Substitutions in a minibinder against a universal stress protein

The surface that the binder covered on its target, a universal stress protein, was centred on the edge of the target's last β-strand. Helices flanked this strand on both sides, each offering hydrophobic side chains and a histidine, and an arginine ended the chain just beyond it. The 90-residue binder met this surface with its first helix and with side chains from three strands.

Target sequence: MYKKILIATDGSSLAARAVEHGTNLAKSLGAAVILLTVTERFHVFALEADQVEETPSSFRAHMRKLAERTLSESSDMAHNLGVEATTIHVEDDAPYQAIIRTAEDKRCDMIVMASHGRGGVSAMLLGSETMKVLAHSKIPVLVVR

Starting binder sequence: SKKLNDPEKDRAISLGVKIARKISDEAEADLKAQGEKVDEVEIVYRFNEDDILIADILVLYKDGEDKVVVRIEFELDGDDLYVEVNYFYN

A model of the two together, with the target as the first chain:
Amino acid sequence: MYKKILIATDGSSLAARAVEHGTNLAKSLGAAVILLTVTERFHVFALEADQVEETPSSFRAHMRKLAERTLSESSDMAHNLGVEATTIHVEDDAPYQAIIRTAEDKRCDMIVMASHGRGGVSAMLLGSETMKVLAHSKIPVLVVR
Amino acid sequence: SKKLNDPEKDRAISLGVKIARKISDEAEADLKAQGEKVDEVEIVYRFNEDDILIADILVLYKDGEDKVVVRIEFELDGDDLYVEVNYFYN
Repeated sequence: MYKKILIATDGSSLAARAVEHGTNLAKSLGAAVILLTVTERFHVFALEADQVEETPSSFRAHMRKLAERTLSESSDMAHNLGVEATTIHVEDDAPYQAIIRTAEDKRCDMIVMASHGRGGVSAMLLGSETMKVLAHSKIPVLVVR
Repeated sequence: SKKLNDPEKDRAISLGVKIARKISDEAEADLKAQGEKVDEVEIVYRFNEDDILIADILVLYKDGEDKVVVRIEFELDGDDLYVEVNYFYN
């Protein structure tokens, strides 16, 4: 029995399908929905530091704006399907760890994600982040094709 | 202790997902042939504490009922993948 579903999205078209599918599933199961997006942390190479125009604060503001757009679009889709979703943005260079940790911290009993991320569909059966979530999660994972 | 390293888990997943998808398609066809009002079929994956990959085939019926109709257990031991299939439909 599933009561709280975490849906991971990177804003790609494949992720949008996972949000729609996972939201419909949550509605059918009577489950709550958490929408998660993960963005990278700011970093510079020391040898190029004096050539960098972007600051940590401007980079984070840019990533937050992108995350807000992704989450707003996903939340609007959920709302149109009749589901009120909680949205979460995490900064982490290892998206699979952030996905699993957030699901654990929020006591989710299912993770929903696309087969592949922004890199699109490859010859591989599943994308690398999806494989990593499957390999390290004790929480059940549904992979949307 | 039967702990899998990351390459072994990746192998179990790659093989297990292919097999689970086939079993899921067969289960959906079987249920429809039996007259069941199937709406959706999903597959949900996890590793348990013994590093056995579990695939549950979840069916949502048109009347709003949902049920795990098949549980598949994939145990990787060396080069061999052991597959146990438990059916919960007739």

All structures and effects on binding described here were computed, not measured. Each step made one substitution in the incumbent, the best design up to that point, and was judged against it.

Step 1. Leu60Tyr replaced a leucine on the binder's second strand that rested against target Leu25. The substitution was predicted to be severely damaging, and the starting design was retained. The variant could not be placed reliably on the target, so its contacts were unknown. A bulky, rigid phenol ring may have fitted poorly against the target helix.

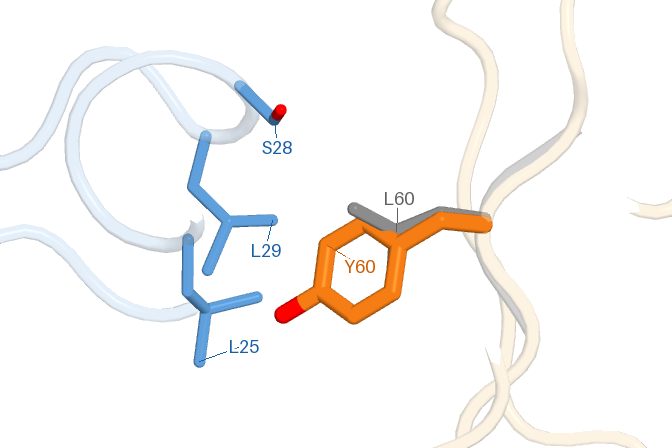
Leu60Tyr laid onto the incumbent's pose, with the old side chain in gray, the new one in orange, and target Leu25, Ser28 and Leu29 in blue. Throughout, dashed lines are the polar contacts of just the one model drawn; the text goes by what most predictions agree on, which may be fewer bonds.

Step 2. Asp6Asn exchanged an acid for its amide in the binder's first helix, where the aspartate formed a hydrogen bond with target His136. The result was a large predicted loss, and no dependable model of the complex emerged. Asparagine is similar in size and can also form hydrogen bonds, so the original contact did not readily explain so large an effect.

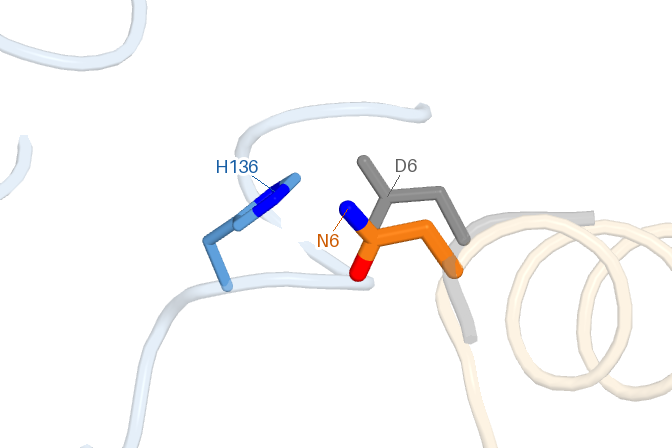
Asp6Asn shown with target His136.

Step 3. Lys9Ile altered a first-helix lysine that lay against target Ala135 and hydrogen-bonded to its backbone. It was predicted to be very harmful and was not kept. The binding geometry became uncertain. Isoleucine is shorter, branched and has no side-chain donor, so it may have been unable to reach or fit the spot that lysine occupied.

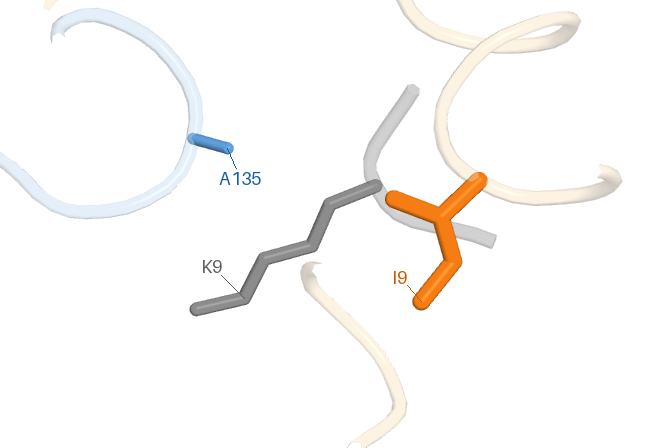
Lys9Ile superimposed on the incumbent's pose, beside target Ala135.

Step 4. Glu42Arg reversed a charge on the binder's first strand, where the glutamate hydrogen-bonded to target His21 and made close contact with both that histidine and target Leu142. A large predicted loss followed, with no trustworthy placement of the binder. A long, positively charged side chain was probably hard to accommodate between the histidine and its hydrophobic neighbours.

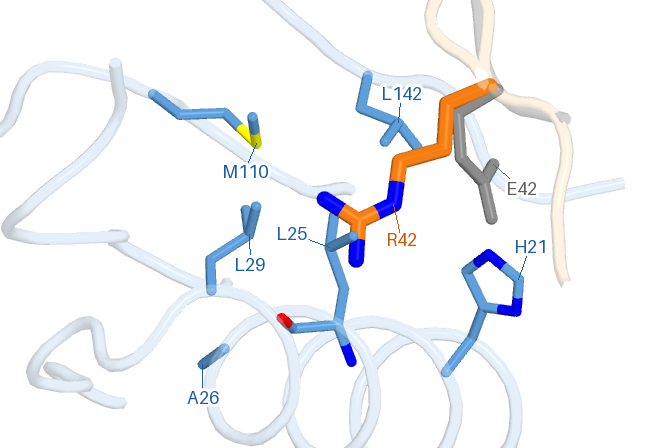
Glu42Arg laid onto the incumbent's pose, among target residues including His21, Leu25, Met110 and Leu142.

Step 5. Leu58His changed a second-strand residue of the binder that only grazed target Tyr2. The histidine was predicted to be highly damaging, and the position of the variant on the target was left unresolved. So marginal a contact could hardly account for this. One possibility was that a polar ring disturbed hydrophobic packing on the binder's own sheet.

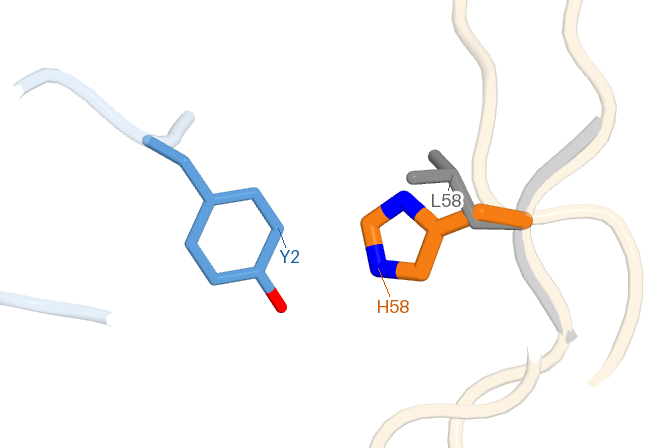
Leu58His overlaid on the incumbent's pose, near target Tyr2.

Step 6. Val44Gly removed a side chain on the binder's first strand that sat against target Pro140. This brought a large predicted loss, leaving the starting design as the incumbent. No reliable pose was obtained. Glycine offers almost no packing surface and favors β-structure much less than valine, so it may have loosened the strand that paired with the target.

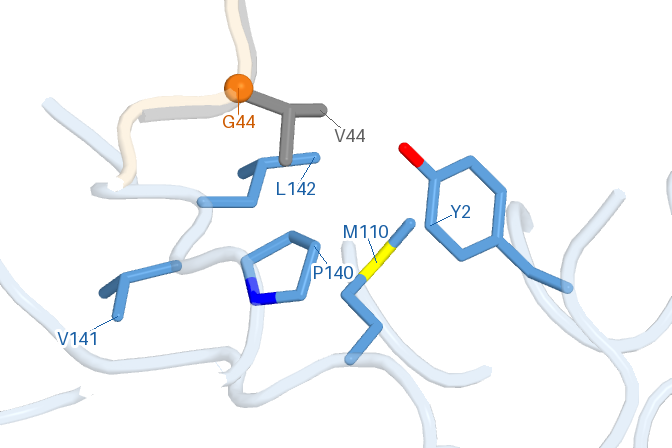
Val44Gly laid onto the incumbent's pose, with target Tyr2, Met110, Pro140, Val141 and Leu142.

Step 7. Asp10Thr replaced a first-helix aspartate that touched target Met131. It was predicted to be harmless but offered no advantage, and it was not carried forward. Threonine kept the methionine contact. Elsewhere, binder Val44 and Arg46 picked up target Val141 and Lys138, respectively, while binder Lys18 parted from target Leu125. The negative charge at this position appeared dispensable.

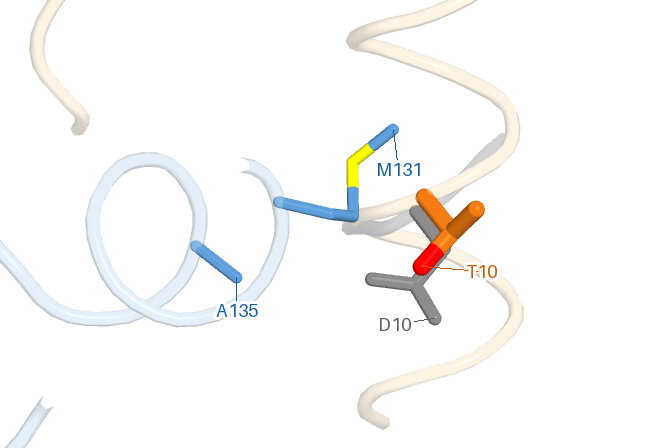
Asp10Thr shown with target Met131 and Ala135.

Step 8. Asp6Met put a flexible, nonpolar side chain in place of the binder aspartate that hydrogen-bonded to target His136. The substitution was predicted to be harmful and was dropped. The modelled complex was too uncertain for contacts to be assigned, although methionine was plausibly a poor partner for the histidine at this site.

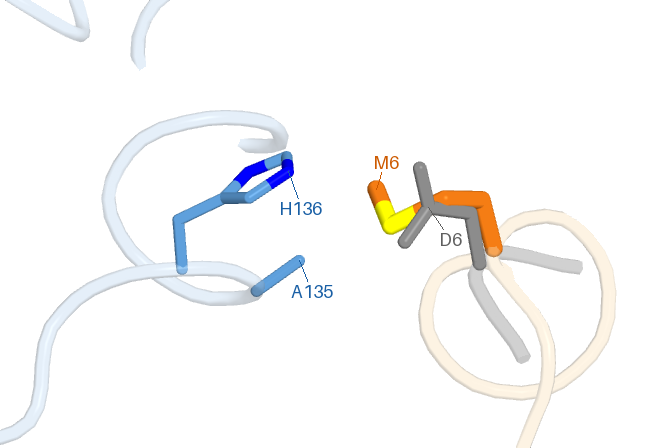
Asp6Met shown with target Ala135 and His136.

Step 9. Asp10Glu added one methylene group to the binder acid lying against target Met131. This was predicted to be advantageous, and the variant became the incumbent. Glutamate still touched the methionine, while binder Glu40 gained a hydrogen bond to target His21 and binder Val44 met target Val141. The extra aliphatic surface may have suited methionine better, though the shifts along the strand could also have contributed.

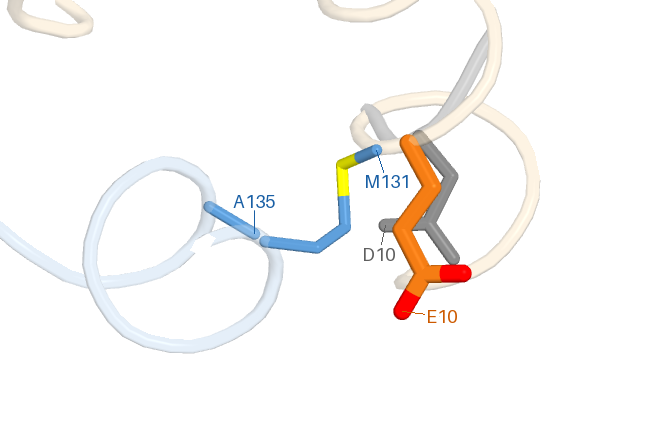
Asp10Glu beside target Met131 and Ala135.

Step 10. Ile13Val trimmed one carbon from a first-helix residue nestled among target Met131, Leu134 and Ala135. The outcome was a predicted loss, so isoleucine stayed. Valine reached the methionine and the leucine but not the alanine, and binder Lys9 lost its hydrogen bond to the backbone of that alanine. The smaller side chain probably left this hydrophobic patch incompletely covered.

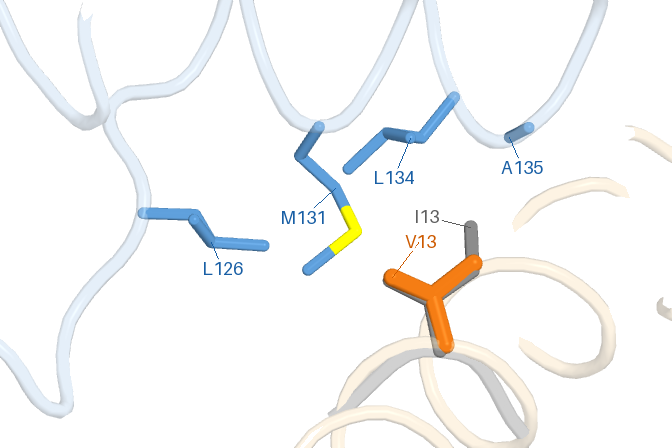
Ile13Val among target Leu126, Met131, Leu134 and Ala135.

Step 11. Arg21Asp reversed the charge of a first-helix arginine that lay against target Arg145, with the two positive groups close together. The substitution was predicted to be helpful and joined Asp10Glu in the incumbent. Aspartate formed a salt bridge with target Arg145, and binder Val68 came into contact with target Met1. Relief of charge repulsion was a likely cause, although this step alone could not separate it from the new attraction.

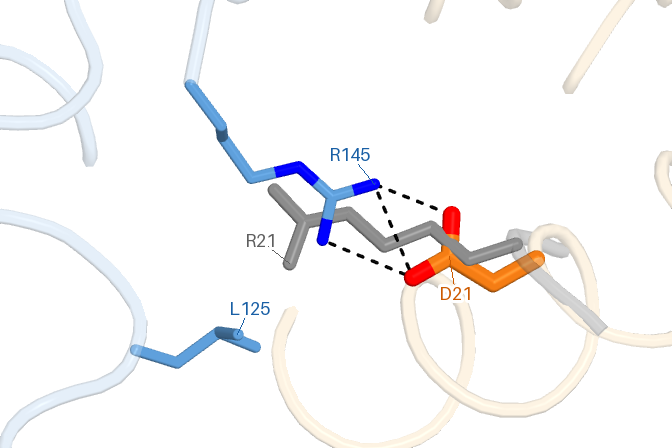
Arg21Asp shown with target Leu125 and Arg145.

Step 12. Asp66Val changed a residue on the binder's third strand that leaned on target Leu29. It produced a predicted gain and was carried forward. Valine contacted both Leu25 and Leu29 of the target, and a nonpolar side chain with a preference for β-strands probably suited this setting better than a carboxylate. Elsewhere, binder Asp21 settled against target Arg145 and binder Asp25 formed a salt bridge with it, while binder Glu40 traded its hydrogen bond to target His21 for a packing contact. Binder Lys9 lost its hydrogen bond to target Ala135, and binder Val44 drew away from target Val141.

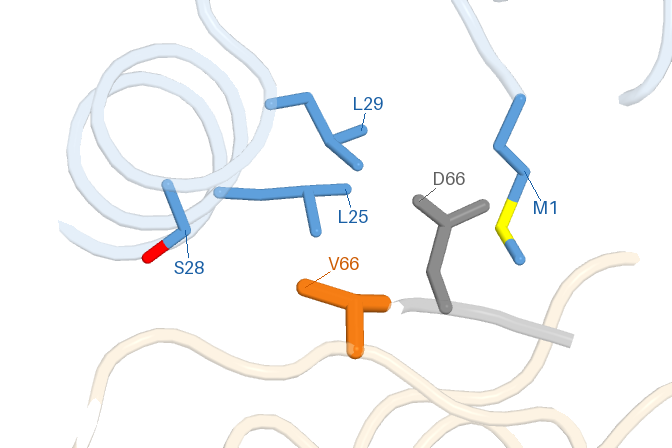
Asp66Val shown with target Met1, Leu25, Ser28 and Leu29.

Step 13. Glu42Tyr placed an aromatic ring where the binder glutamate hydrogen-bonded to target His21 and touched target Leu142. Tyrosine was predicted to be tolerated, with no real change, and the incumbent stood. It hydrogen-bonded to the backbone of target His21 and lay against target His21, Leu25 and Leu142. Binder Glu40 regained its hydrogen bond to the histidine, but both it and binder Leu60 stopped packing against target Asn24. Read alongside the arginine variant, this suggested that the site accepted a large neutral residue more readily than a positive one.

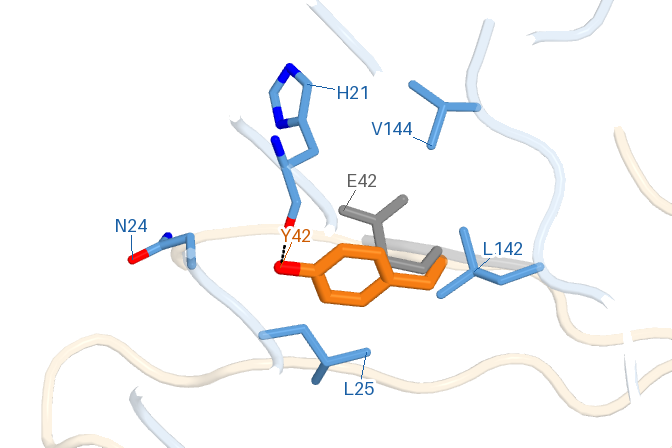
Glu42Tyr among target His21, Asn24, Leu25, Leu142 and Val144.

Step 14. Asp21Val removed the binder carboxylate that rested on target Arg145 and formed a salt bridge with it. The predicted effect was neutral, and aspartate was retained. Valine touched the arginine without any ionic pairing, and binder Glu40 no longer packed against target Asn24. The predicted benefit of Arg21Asp therefore seemed to owe more to removing a positive charge than to creating the salt bridge.

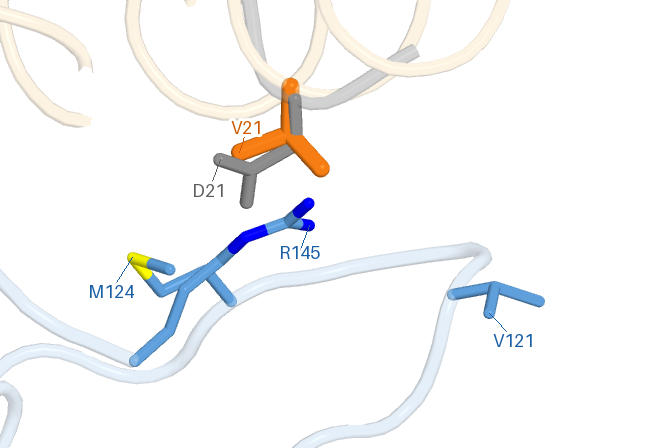
Asp21Val shown with target Val121, Met124 and Arg145.

Step 15. Glu10Ile swapped the binder glutamate next to target Met131 for a branched hydrocarbon. It was predicted to be harmless, roughly matching the incumbent without replacing it. Isoleucine preserved the methionine contact, and the rest of the interface was unchanged. Since threonine had matched aspartate and isoleucine now matched glutamate, side-chain size and nonpolar surface appeared to matter more here than charge.

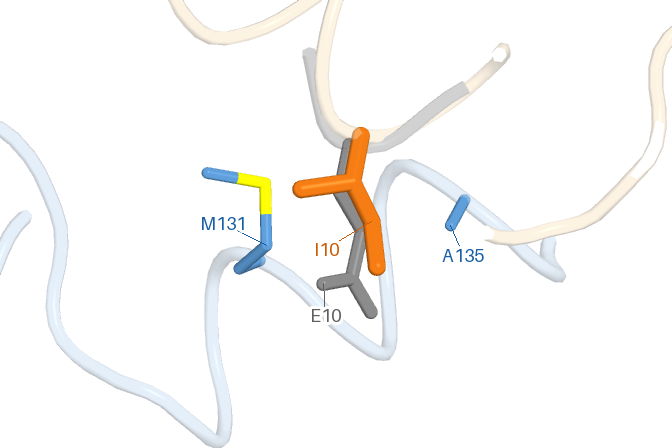
Glu10Ile beside target Met131 and Ala135.

Step 16. Tyr45Glu altered a first-strand residue whose ring lay over target Leu134 and Val143 and whose backbone hydrogen-bonded to that of target Val141. The substitution was predicted to be severely harmful and was rejected. The backbone bond survived, but both side-chain contacts disappeared. Binder Asp21 lost its packing on target Arg145, binder Asp25 its salt bridge to that arginine, and binder Glu40 its contact with target His21. New interactions of binder Lys9 and Phe47 with target Ala135, and of binder Val44 with target Val141, did not compensate. Strand pairing was apparently insufficient once a charged group replaced the ring over this hydrophobic surface.

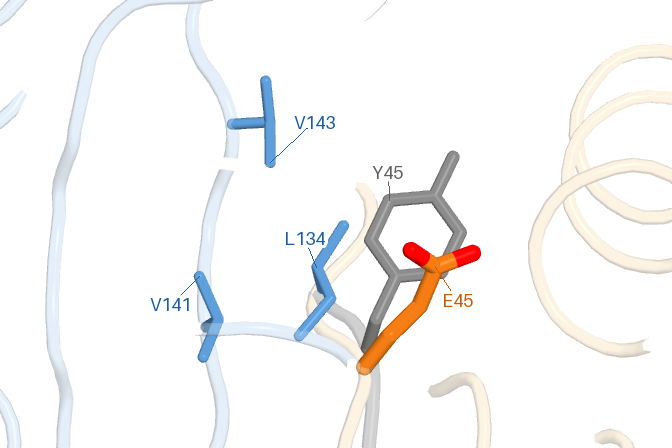
Tyr45Glu shown with target Leu134, Val141 and Val143.

Step 17. Ile43Val shortened a first-strand residue of the binder that engaged target Val143 through a hydrogen bond between their backbones. Valine was predicted to be tolerated, with neither gain nor loss, and was not adopted. The hydrogen bond persisted. Because the contact involved only the main chain, either β-branched residue could presumably support it.

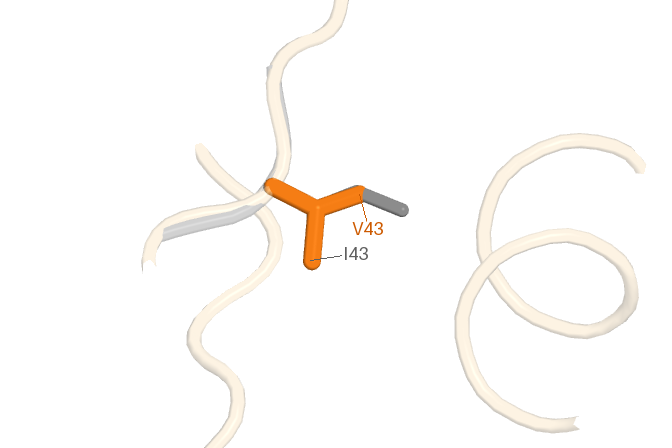
Ile43Val in close-up, with no target residue near enough to be drawn.

Step 18. Asp6His introduced an imidazole ring in place of the binder aspartate that hydrogen-bonded to target His136. Predicted binding was essentially unchanged, and the incumbent remained. The new histidine packed against the target histidine instead of hydrogen-bonding to it. Ring contact may have compensated in a way that asparagine and methionine could not, but those were tested in the starting design, and the later incumbent may simply have been more forgiving.

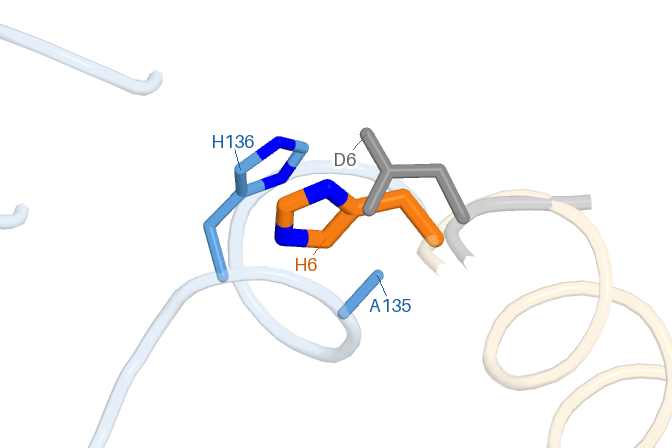
Asp6His shown with target Ala135 and His136.

The best design overall was the incumbent from step 12, which carried Asp10Glu/Arg21Asp/Asp66Val. It showed a large predicted gain over the starting design, and its interface was modelled with confidence.

Final binder sequence: SKKLNDPEKERAISLGVKIADKISDEAEADLKAQGEKVDEVEIVYRFNEDDILIADILVLYKDGEVKVVVRIEFELDGDDLYVEVNYFYN

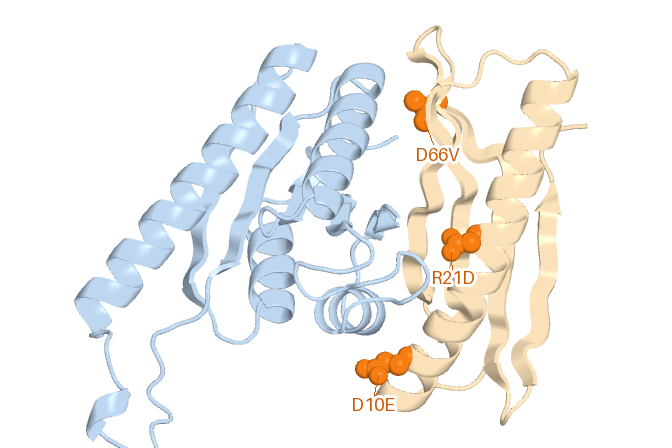
The whole final complex, with the target in pale blue, the binder in pale orange and the side chains of Asp10Glu/Arg21Asp/Asp66Val as orange spheres.

Taken together, the predictions favored a binder that paired the backbone of its residues 43 and 45 with target Val143 and Val141 and covered the hydrophobic surface on either side. On that binder strand, they favored Tyr45 over an acid against target Leu134 and Val143, and Val44 over glycine against target Met110, Pro140 and Leu142. Binder position 43 accepted isoleucine or valine, and position 42 accepted glutamate or tyrosine beside target His21. Near target Leu25 and Leu29, valine was preferred to aspartate at binder position 66.

Along the binder helix, the predictions favored the full bulk of Ile13, a residue the size of glutamate or isoleucine at position 10 against target Met131, and an acidic or small neutral residue at position 21 facing target Arg145. They also favored keeping binder Lys9 by target Ala135, and aspartate or histidine at binder position 6 by target His136. The binder changes they disfavored included arginine at positions 21 and 42, histidine in place of Leu58, tyrosine in place of Leu60, isoleucine at position 9 and, at least in the starting design, asparagine or methionine at position 6.